# Substitutions in a minibinder against a Nocardiopsis lipoprotein

The target was a predicted Nocardiopsis lipoprotein with a conserved Yx(FWY)xxD motif, or possibly one domain of it.

Target sequence: MRIRVTLAAAGALLALTACSAGGSGGAGAEPSAPAGAEPVGITLVESEVGTALADTQGRILYGFTKDKDAESVCEADCIATWPALTAAAGADGVELGEGLDAALLDTTERTDGVVQVVYNDWPLYYYVGDALAEESNGQGLDEEWFLVAPDGSLIRDLP

Starting binder sequence: MDEDEEIIIIIIIIIFNHLLHTILLMAKNKDGEEILREYFETMRKIIKRLKENGNDRLYEILRATHKRQIEIFEQLRRRRR

All structures and effects on binding described here were computational predictions, not measurements.

## R77L

The first design replaced binder R77, which lay in helix 3 against target D77 and C78. Judged against the starting design, the predicted effect of R77L was a reduction in binding. No reliable complex emerged. Leucine lacks the reach and positive charge of arginine, both of which may have mattered beside an aspartate.

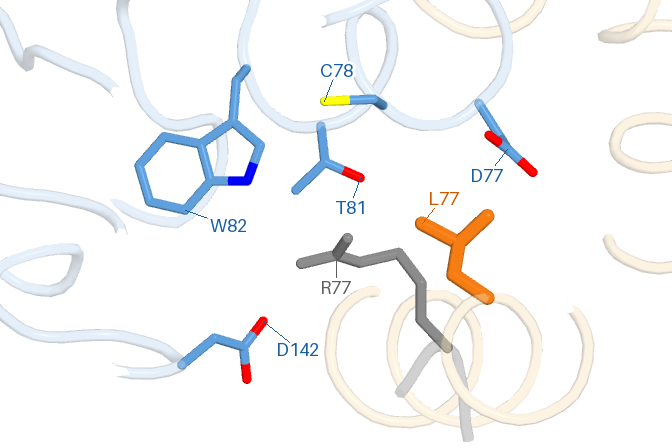
R77L near target D77, C78, T81, W82 and D142, with the old side chain in gray, the new one in orange and target residues in blue. Each close-up shows one of several predicted models, with close polar atoms joined by dashes; a bond that most other predictions lack is treated as absent in the text.

## L36E

Binder L36, in helix 2, rested on target A80. Checked computationally, L36E looked like a large downgrade in binding. The binder's placement became uncertain, probably because a carboxylate is costly to shield from water against an alanine methyl group.

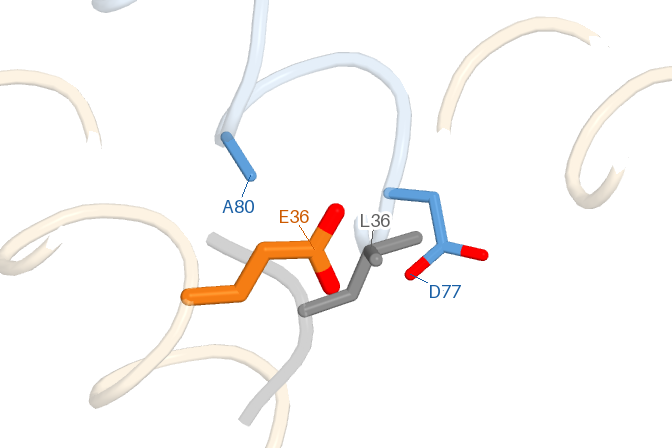
L36E with target D77 and A80.

## F16Y

Binder F16, in helix 1, had no consistent contact with the target. Modelling of F16Y suggested essentially unchanged binding. Tyrosine made no lasting contact either, so its hydroxyl apparently had little to act on. The starting sequence remained the working design.

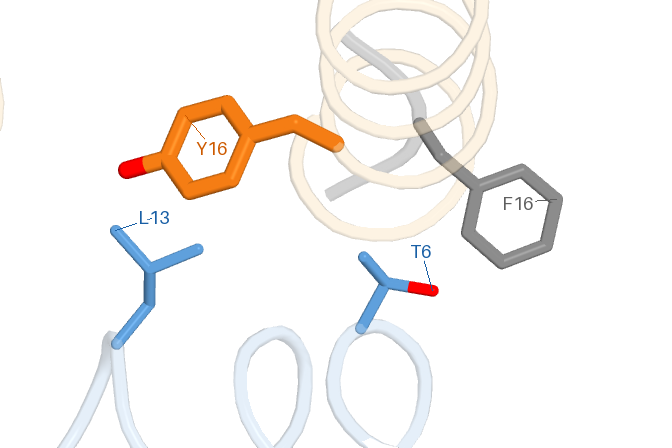
F16Y with target T6 and L13.

## E41F and K48A

In helix 2, binder E41 formed a salt bridge with target R59, while binder K48 only grazed target A131 and L132. The predicted effect of E41F with K48A was a large reduction in binding. The complex could not be modelled with confidence. Phenylalanine cannot keep the salt bridge, which was a plausible cause, although K48A may have contributed.

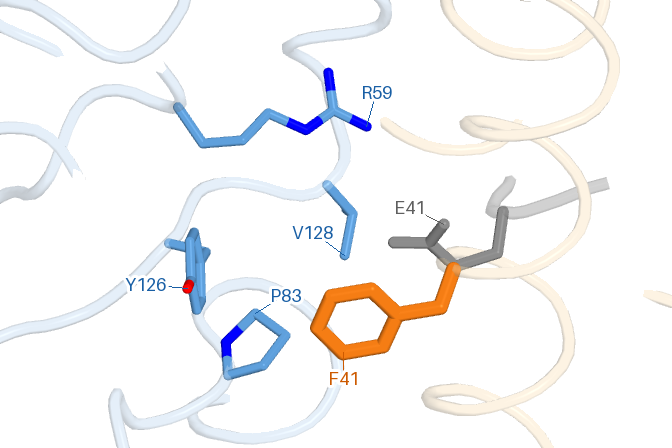
E41F with target R59, P83, Y126 and V128.

## R44Q

Binder R44, in helix 2, lay along target R59, D130 and A131, close to the like charge of R59. In silico, R44Q looked like a downgrade in binding. It gave no dependable binding geometry. The arginine's long side chain, and perhaps its attraction to target D130, seemed to outweigh any repulsion from R59.

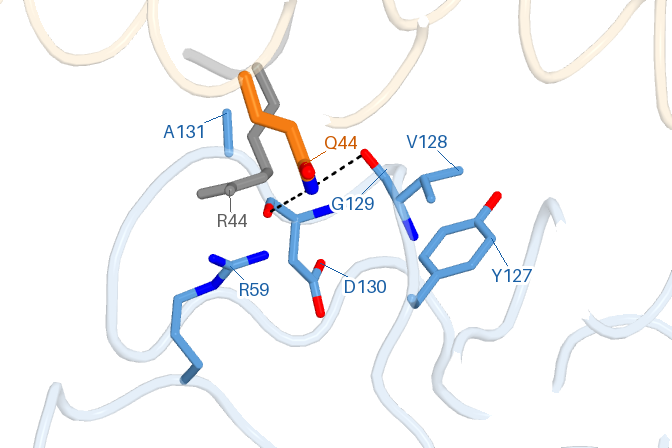
R44Q with target R59 and Y127 through A131.

## E33V and F40L

This design changed two helix 2 residues: binder E33, which touched target A76, and binder F40, which sat against target T81 and V128. Calculations on E33V with F40L suggested much poorer binding. The arrangement of the two chains was unresolved. Leucine may have underfilled the space left by the aromatic ring, and valine favors helices less than glutamate does, but the two effects were not separated.

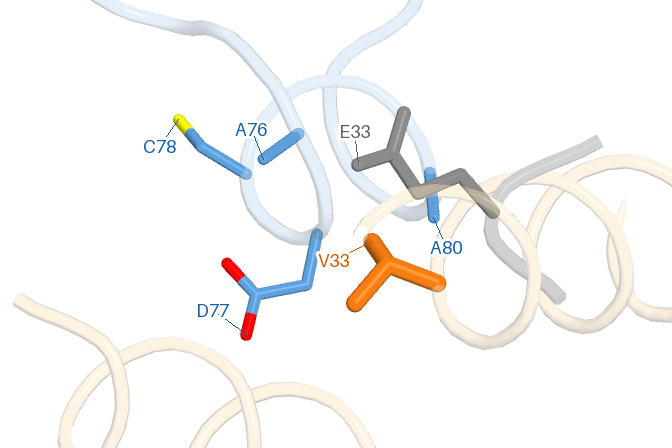
E33V overlaid on the working design's pose, with target A76, D77, C78 and A80.

## R37G and E41M

Binder R37, in helix 2, contacted target A80, one turn from the salt bridge between binder E41 and target R59. Relative to the working design, R37G with E41M was predicted to reduce binding sharply. No convincing complex formed in the model. Glycine removes a side chain and tends to destabilize helices, while methionine cannot pair with a charge, so either could have been responsible.

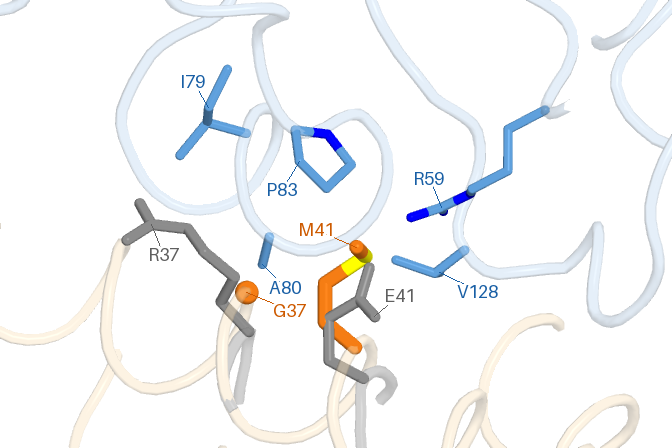
E41M and R37G overlaid on the working design's pose, with target R59, I79, A80, P83 and V128.

## K51M

Binder K51, late in helix 2, leaned on target L132. On computational assessment, K51M appeared to weaken binding. The binder had no well-defined position. Methionine would ordinarily suit a neighboring leucine, so the contacts did not explain the result.

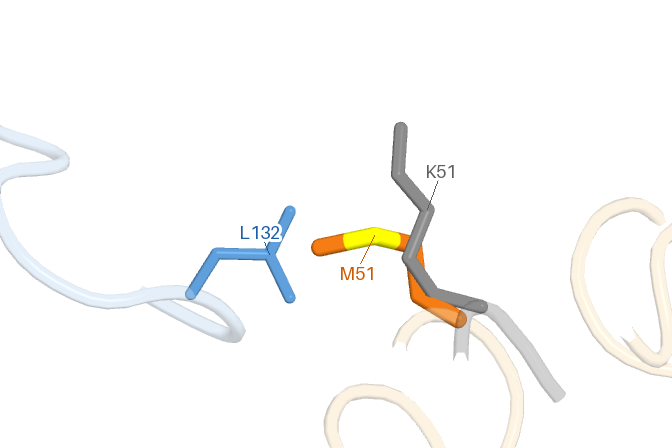
K51M overlaid on the working design's pose, with target L132.

## I14V and E41A

Binder I14, in helix 1, made no persistent target contact, whereas binder E41 was paired with target R59. Modelling of I14V with E41A pointed to much poorer binding. The docking was again uncertain. Because I14V was a conservative substitution away from the interface, loss of the E41 charge was the likelier cause.

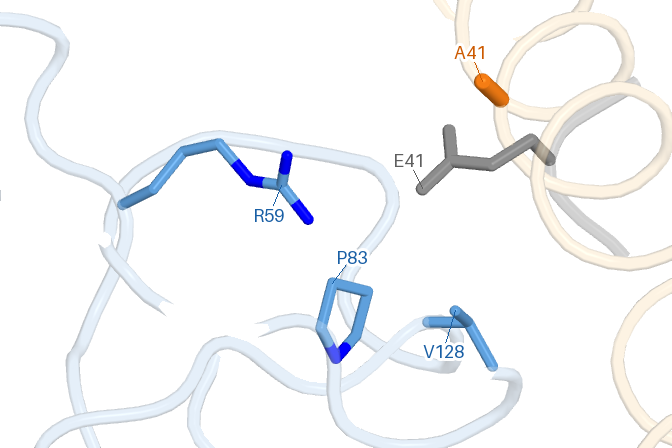
E41A with target R59, P83 and V128.

## R77Q

This design returned to binder R77 and its contacts with target D77 and C78. The computed effect of R77Q, judged against the working design, was a reduction in binding.

The binder shifted, and Q77 touched target D77 and hydrogen-bonded to its backbone but did not retain the contact with C78. Binder E74 left target T81, losing a hydrogen bond there, moved away from the like charge of target D142 and hydrogen-bonded to target Y127. The new bonds apparently did not compensate. Like leucine, glutamine is shorter than arginine and uncharged.

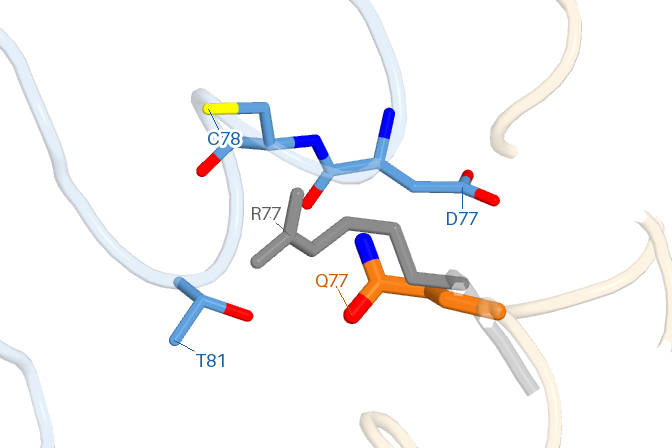
R77Q with target D77, C78 and T81, the old binder overlaid on the new pose.

## I70M

Binder I70, in helix 3, nestled against target Y127 and V128. Checked in silico, I70M looked like a downgrade in binding. No trustworthy pose was obtained. Both side chains are hydrophobic, so the compact, branched shape of isoleucine may have fitted this patch better than flexible methionine.

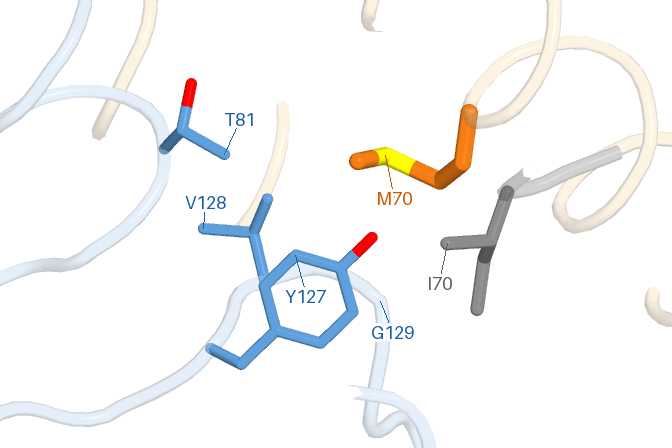
I70M with target T81, Y127, V128 and G129.

## R77Y

Here tyrosine replaced binder R77, the neighbor of target D77 and C78. Calculations on R77Y suggested poorer binding. The binder moved, leaving Y77 only brushing target D77. Binder E74 no longer pressed against target T81, and binder R80 lost its salt bridge to target D77. With aliphatic, polar and aromatic replacements all disfavored, this position appeared to prefer a long, positively charged side chain.

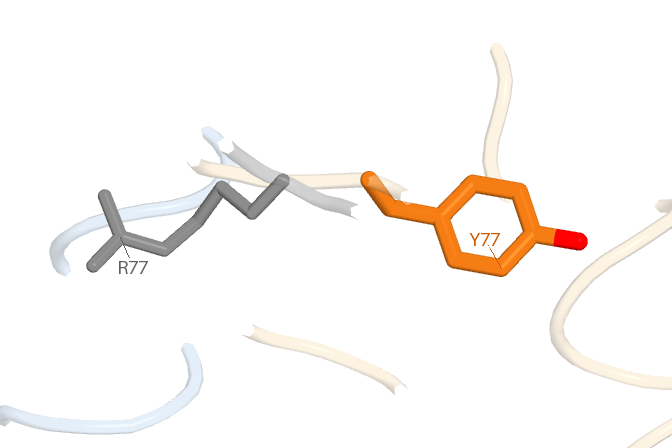
R77Y with the old binder overlaid on the new pose, and no target residue near enough to be drawn.

## R37M and I47V

In helix 2, binder R37 touched target A80 and binder I47 touched target A131. The predicted effect of R37M with I47V was a reduction in binding. The model did not settle on an interface. Both replacements were shorter and may have covered the two alanines less well, but neither was tested alone.

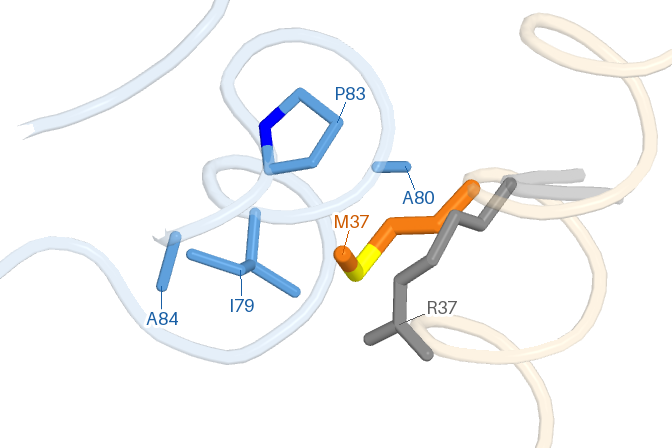
R37M overlaid on the working design's pose, with target I79, A80, P83 and A84.

## F40V

Binder F40, which spanned target T81 and V128, was this time changed alone. In the model, F40V looked like a downgrade in binding. The complex was poorly defined. Valine was probably too small to reach both target residues, in line with the earlier design containing F40L.

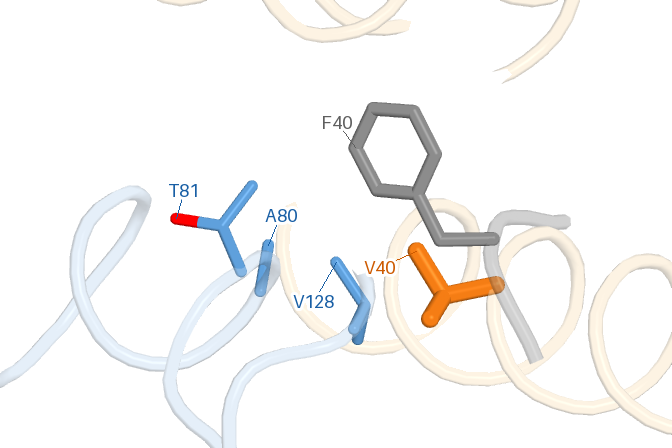
F40V overlaid on the working design's pose, with target A80, T81 and V128.

## E33F and K51H

Toward opposite ends of helix 2, binder E33 touched target A76 and binder K51 touched target L132. Modelling of E33F with K51H suggested much better binding, and this became the working design.

The pose shifted, with F33 lying against both target A76 and D77 and H51 keeping the contact with target L132. Phenylalanine offered a broader surface and removed a negative charge near an aspartate, while the histidine ring may have suited the leucine better than lysine or methionine had. These explanations were tentative, and the gain could not be assigned to either substitution alone.

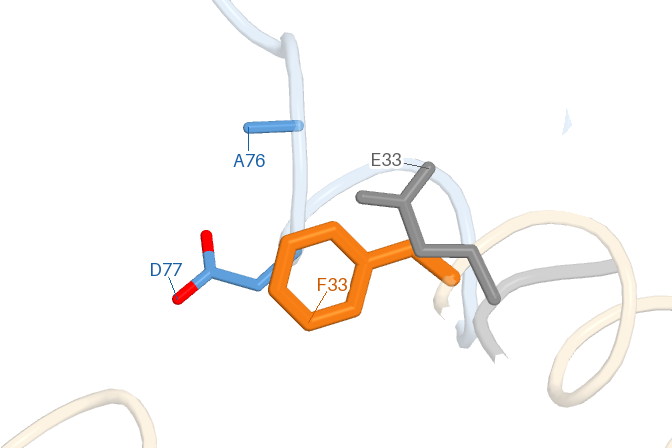
E33F with target A76 and D77.

## Y39F and E41R

In the new working design, binder Y39 in helix 2 had no regular target contact, while binder E41 paired with target R59 and also touched target V128. The computed effect of Y39F with E41R was a large reduction in binding. The binder could not be placed reliably. Charge reversal opposite R59 probably turned attraction into repulsion, although Y39F was not excluded as a factor.

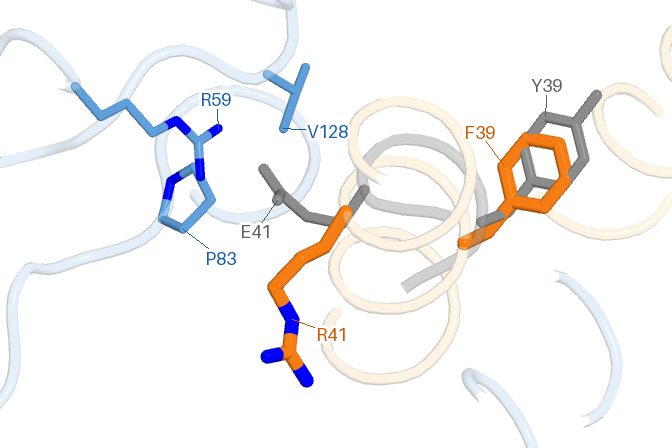
E41R and Y39F overlaid on the working design's pose, with target R59, P83 and V128.

## I7E and E41R

Binder I7, in helix 1, had no stable target contact, and binder E41 again began against target R59 and V128. Checked computationally, I7E with E41R looked like a major downgrade in binding. No credible complex resulted. I7E might have disturbed the binder's fold, but the same outcome with different partner substitutions pointed to E41R as the likely common cause.

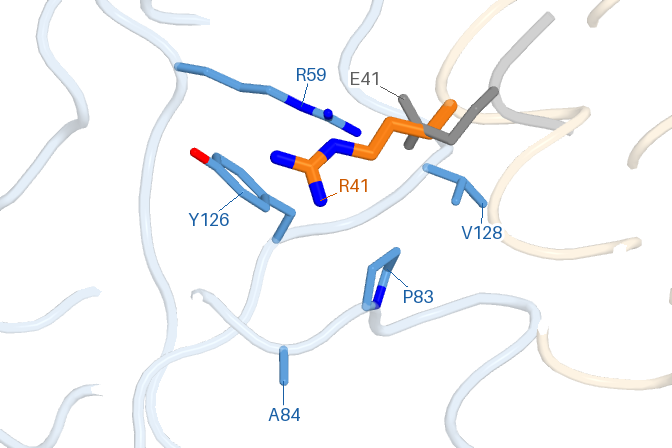
E41R overlaid on the working design's pose, with target R59, P83, A84, Y126 and V128.

## D4E

Binder D4, early in helix 1, made only glancing contact with target R2. Calculations on D4E suggested about the same binding. E4 kept the charge and the marginal contact, which probably explained the similarity. Elsewhere, binder R80 lost its salt bridge to target D77 at no evident cost. The substitution was not carried forward.

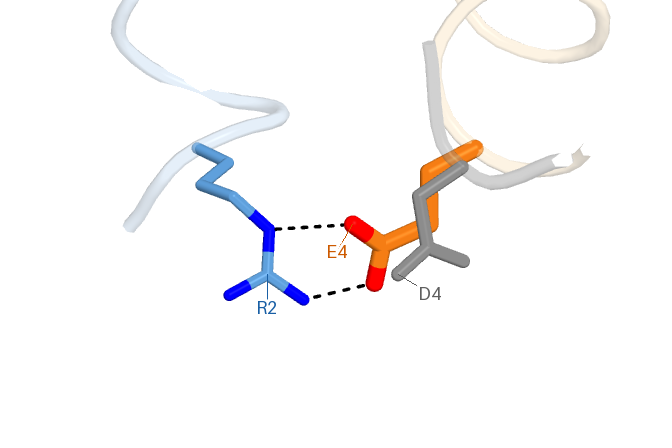
D4E with target R2, the old binder overlaid on the new pose.

## F73Q

Binder F73, in helix 3, lay against target D77, A80 and T81. Judged against the working design, the predicted effect of F73Q was an improvement in binding, and the substitution was retained.

Q73 hydrogen-bonded to both the side chain and the backbone of target D77 and still touched T81. Binder F40 gained contact with target A80, binder R44 with target V128 and binder I70 with target T81, while binder I47 lost target A131. The amide probably satisfied polar groups that a phenyl ring could not, and its smaller size may have let neighboring residues settle closer.

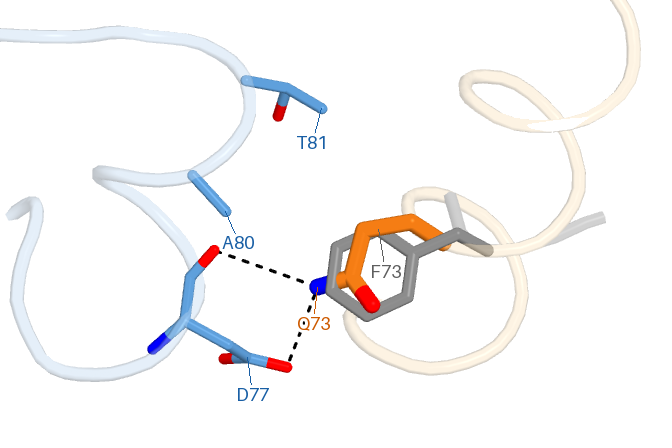
F73Q with target D77, A80 and T81.

## Final design

The best design overall carried E33F, K51H and F73Q. It was predicted to bind much better than the starting design, and its interface was modelled with confidence.

Final binder sequence: MDEDEEIIIIIIIIIFNHLLHTILLMAKNKDGFEILREYFETMRKIIKRLHENGNDRLYEILRATHKRQIEIQEQLRRRRR

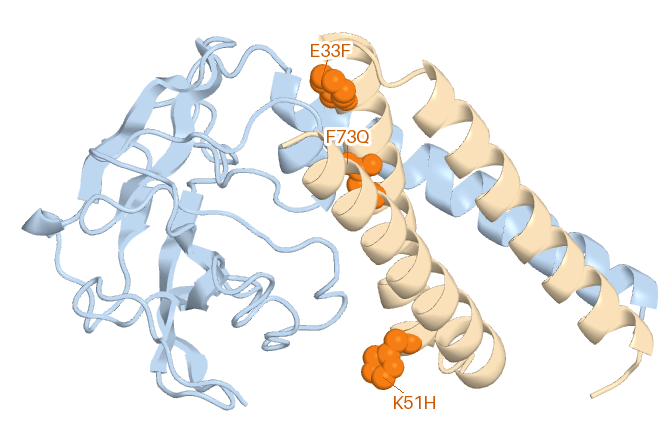
The final complex, with the target in pale blue, the binder in pale orange and side chains that differ from the start as orange spheres.

## What the predictions favored

Binder helices 2 and 3 carried most of the interface. The predictions favored hydrophobic side chains over target A80, T81, Y127 and V128, supplied by binder L36, F40 and I70. Size and shape appeared to matter, since valine at 40 and methionine at 70 were both disfavored. The rings of binder F33, against target A76 and D77, and H51, against target L132, were favored as a pair.

Around target D77, the predictions favored a hydrogen-bonding glutamine at binder position 73 and arginine at 77. Near target R59, they favored keeping binder R44 and an acidic residue at 41. Every design that replaced E41 was predicted to bind much worse, although each carried a second substitution. The final model also held salt bridges from binder D4, R63, R78, R80 and R81 to target R2, E135, D142, D77 and E144, respectively, but their individual importance was not established.

The changes to avoid, on these predictions, were a negative charge at binder position 36, a neutral or positive residue at 41, a smaller side chain at 40, glutamine at 44, methionine at 51 or 70, and loss of the arginine at 77. Designs that replaced binder R37 were also disfavored, though only in combination with other substitutions. Conservative changes at binder positions 4 and 16 made little predicted difference.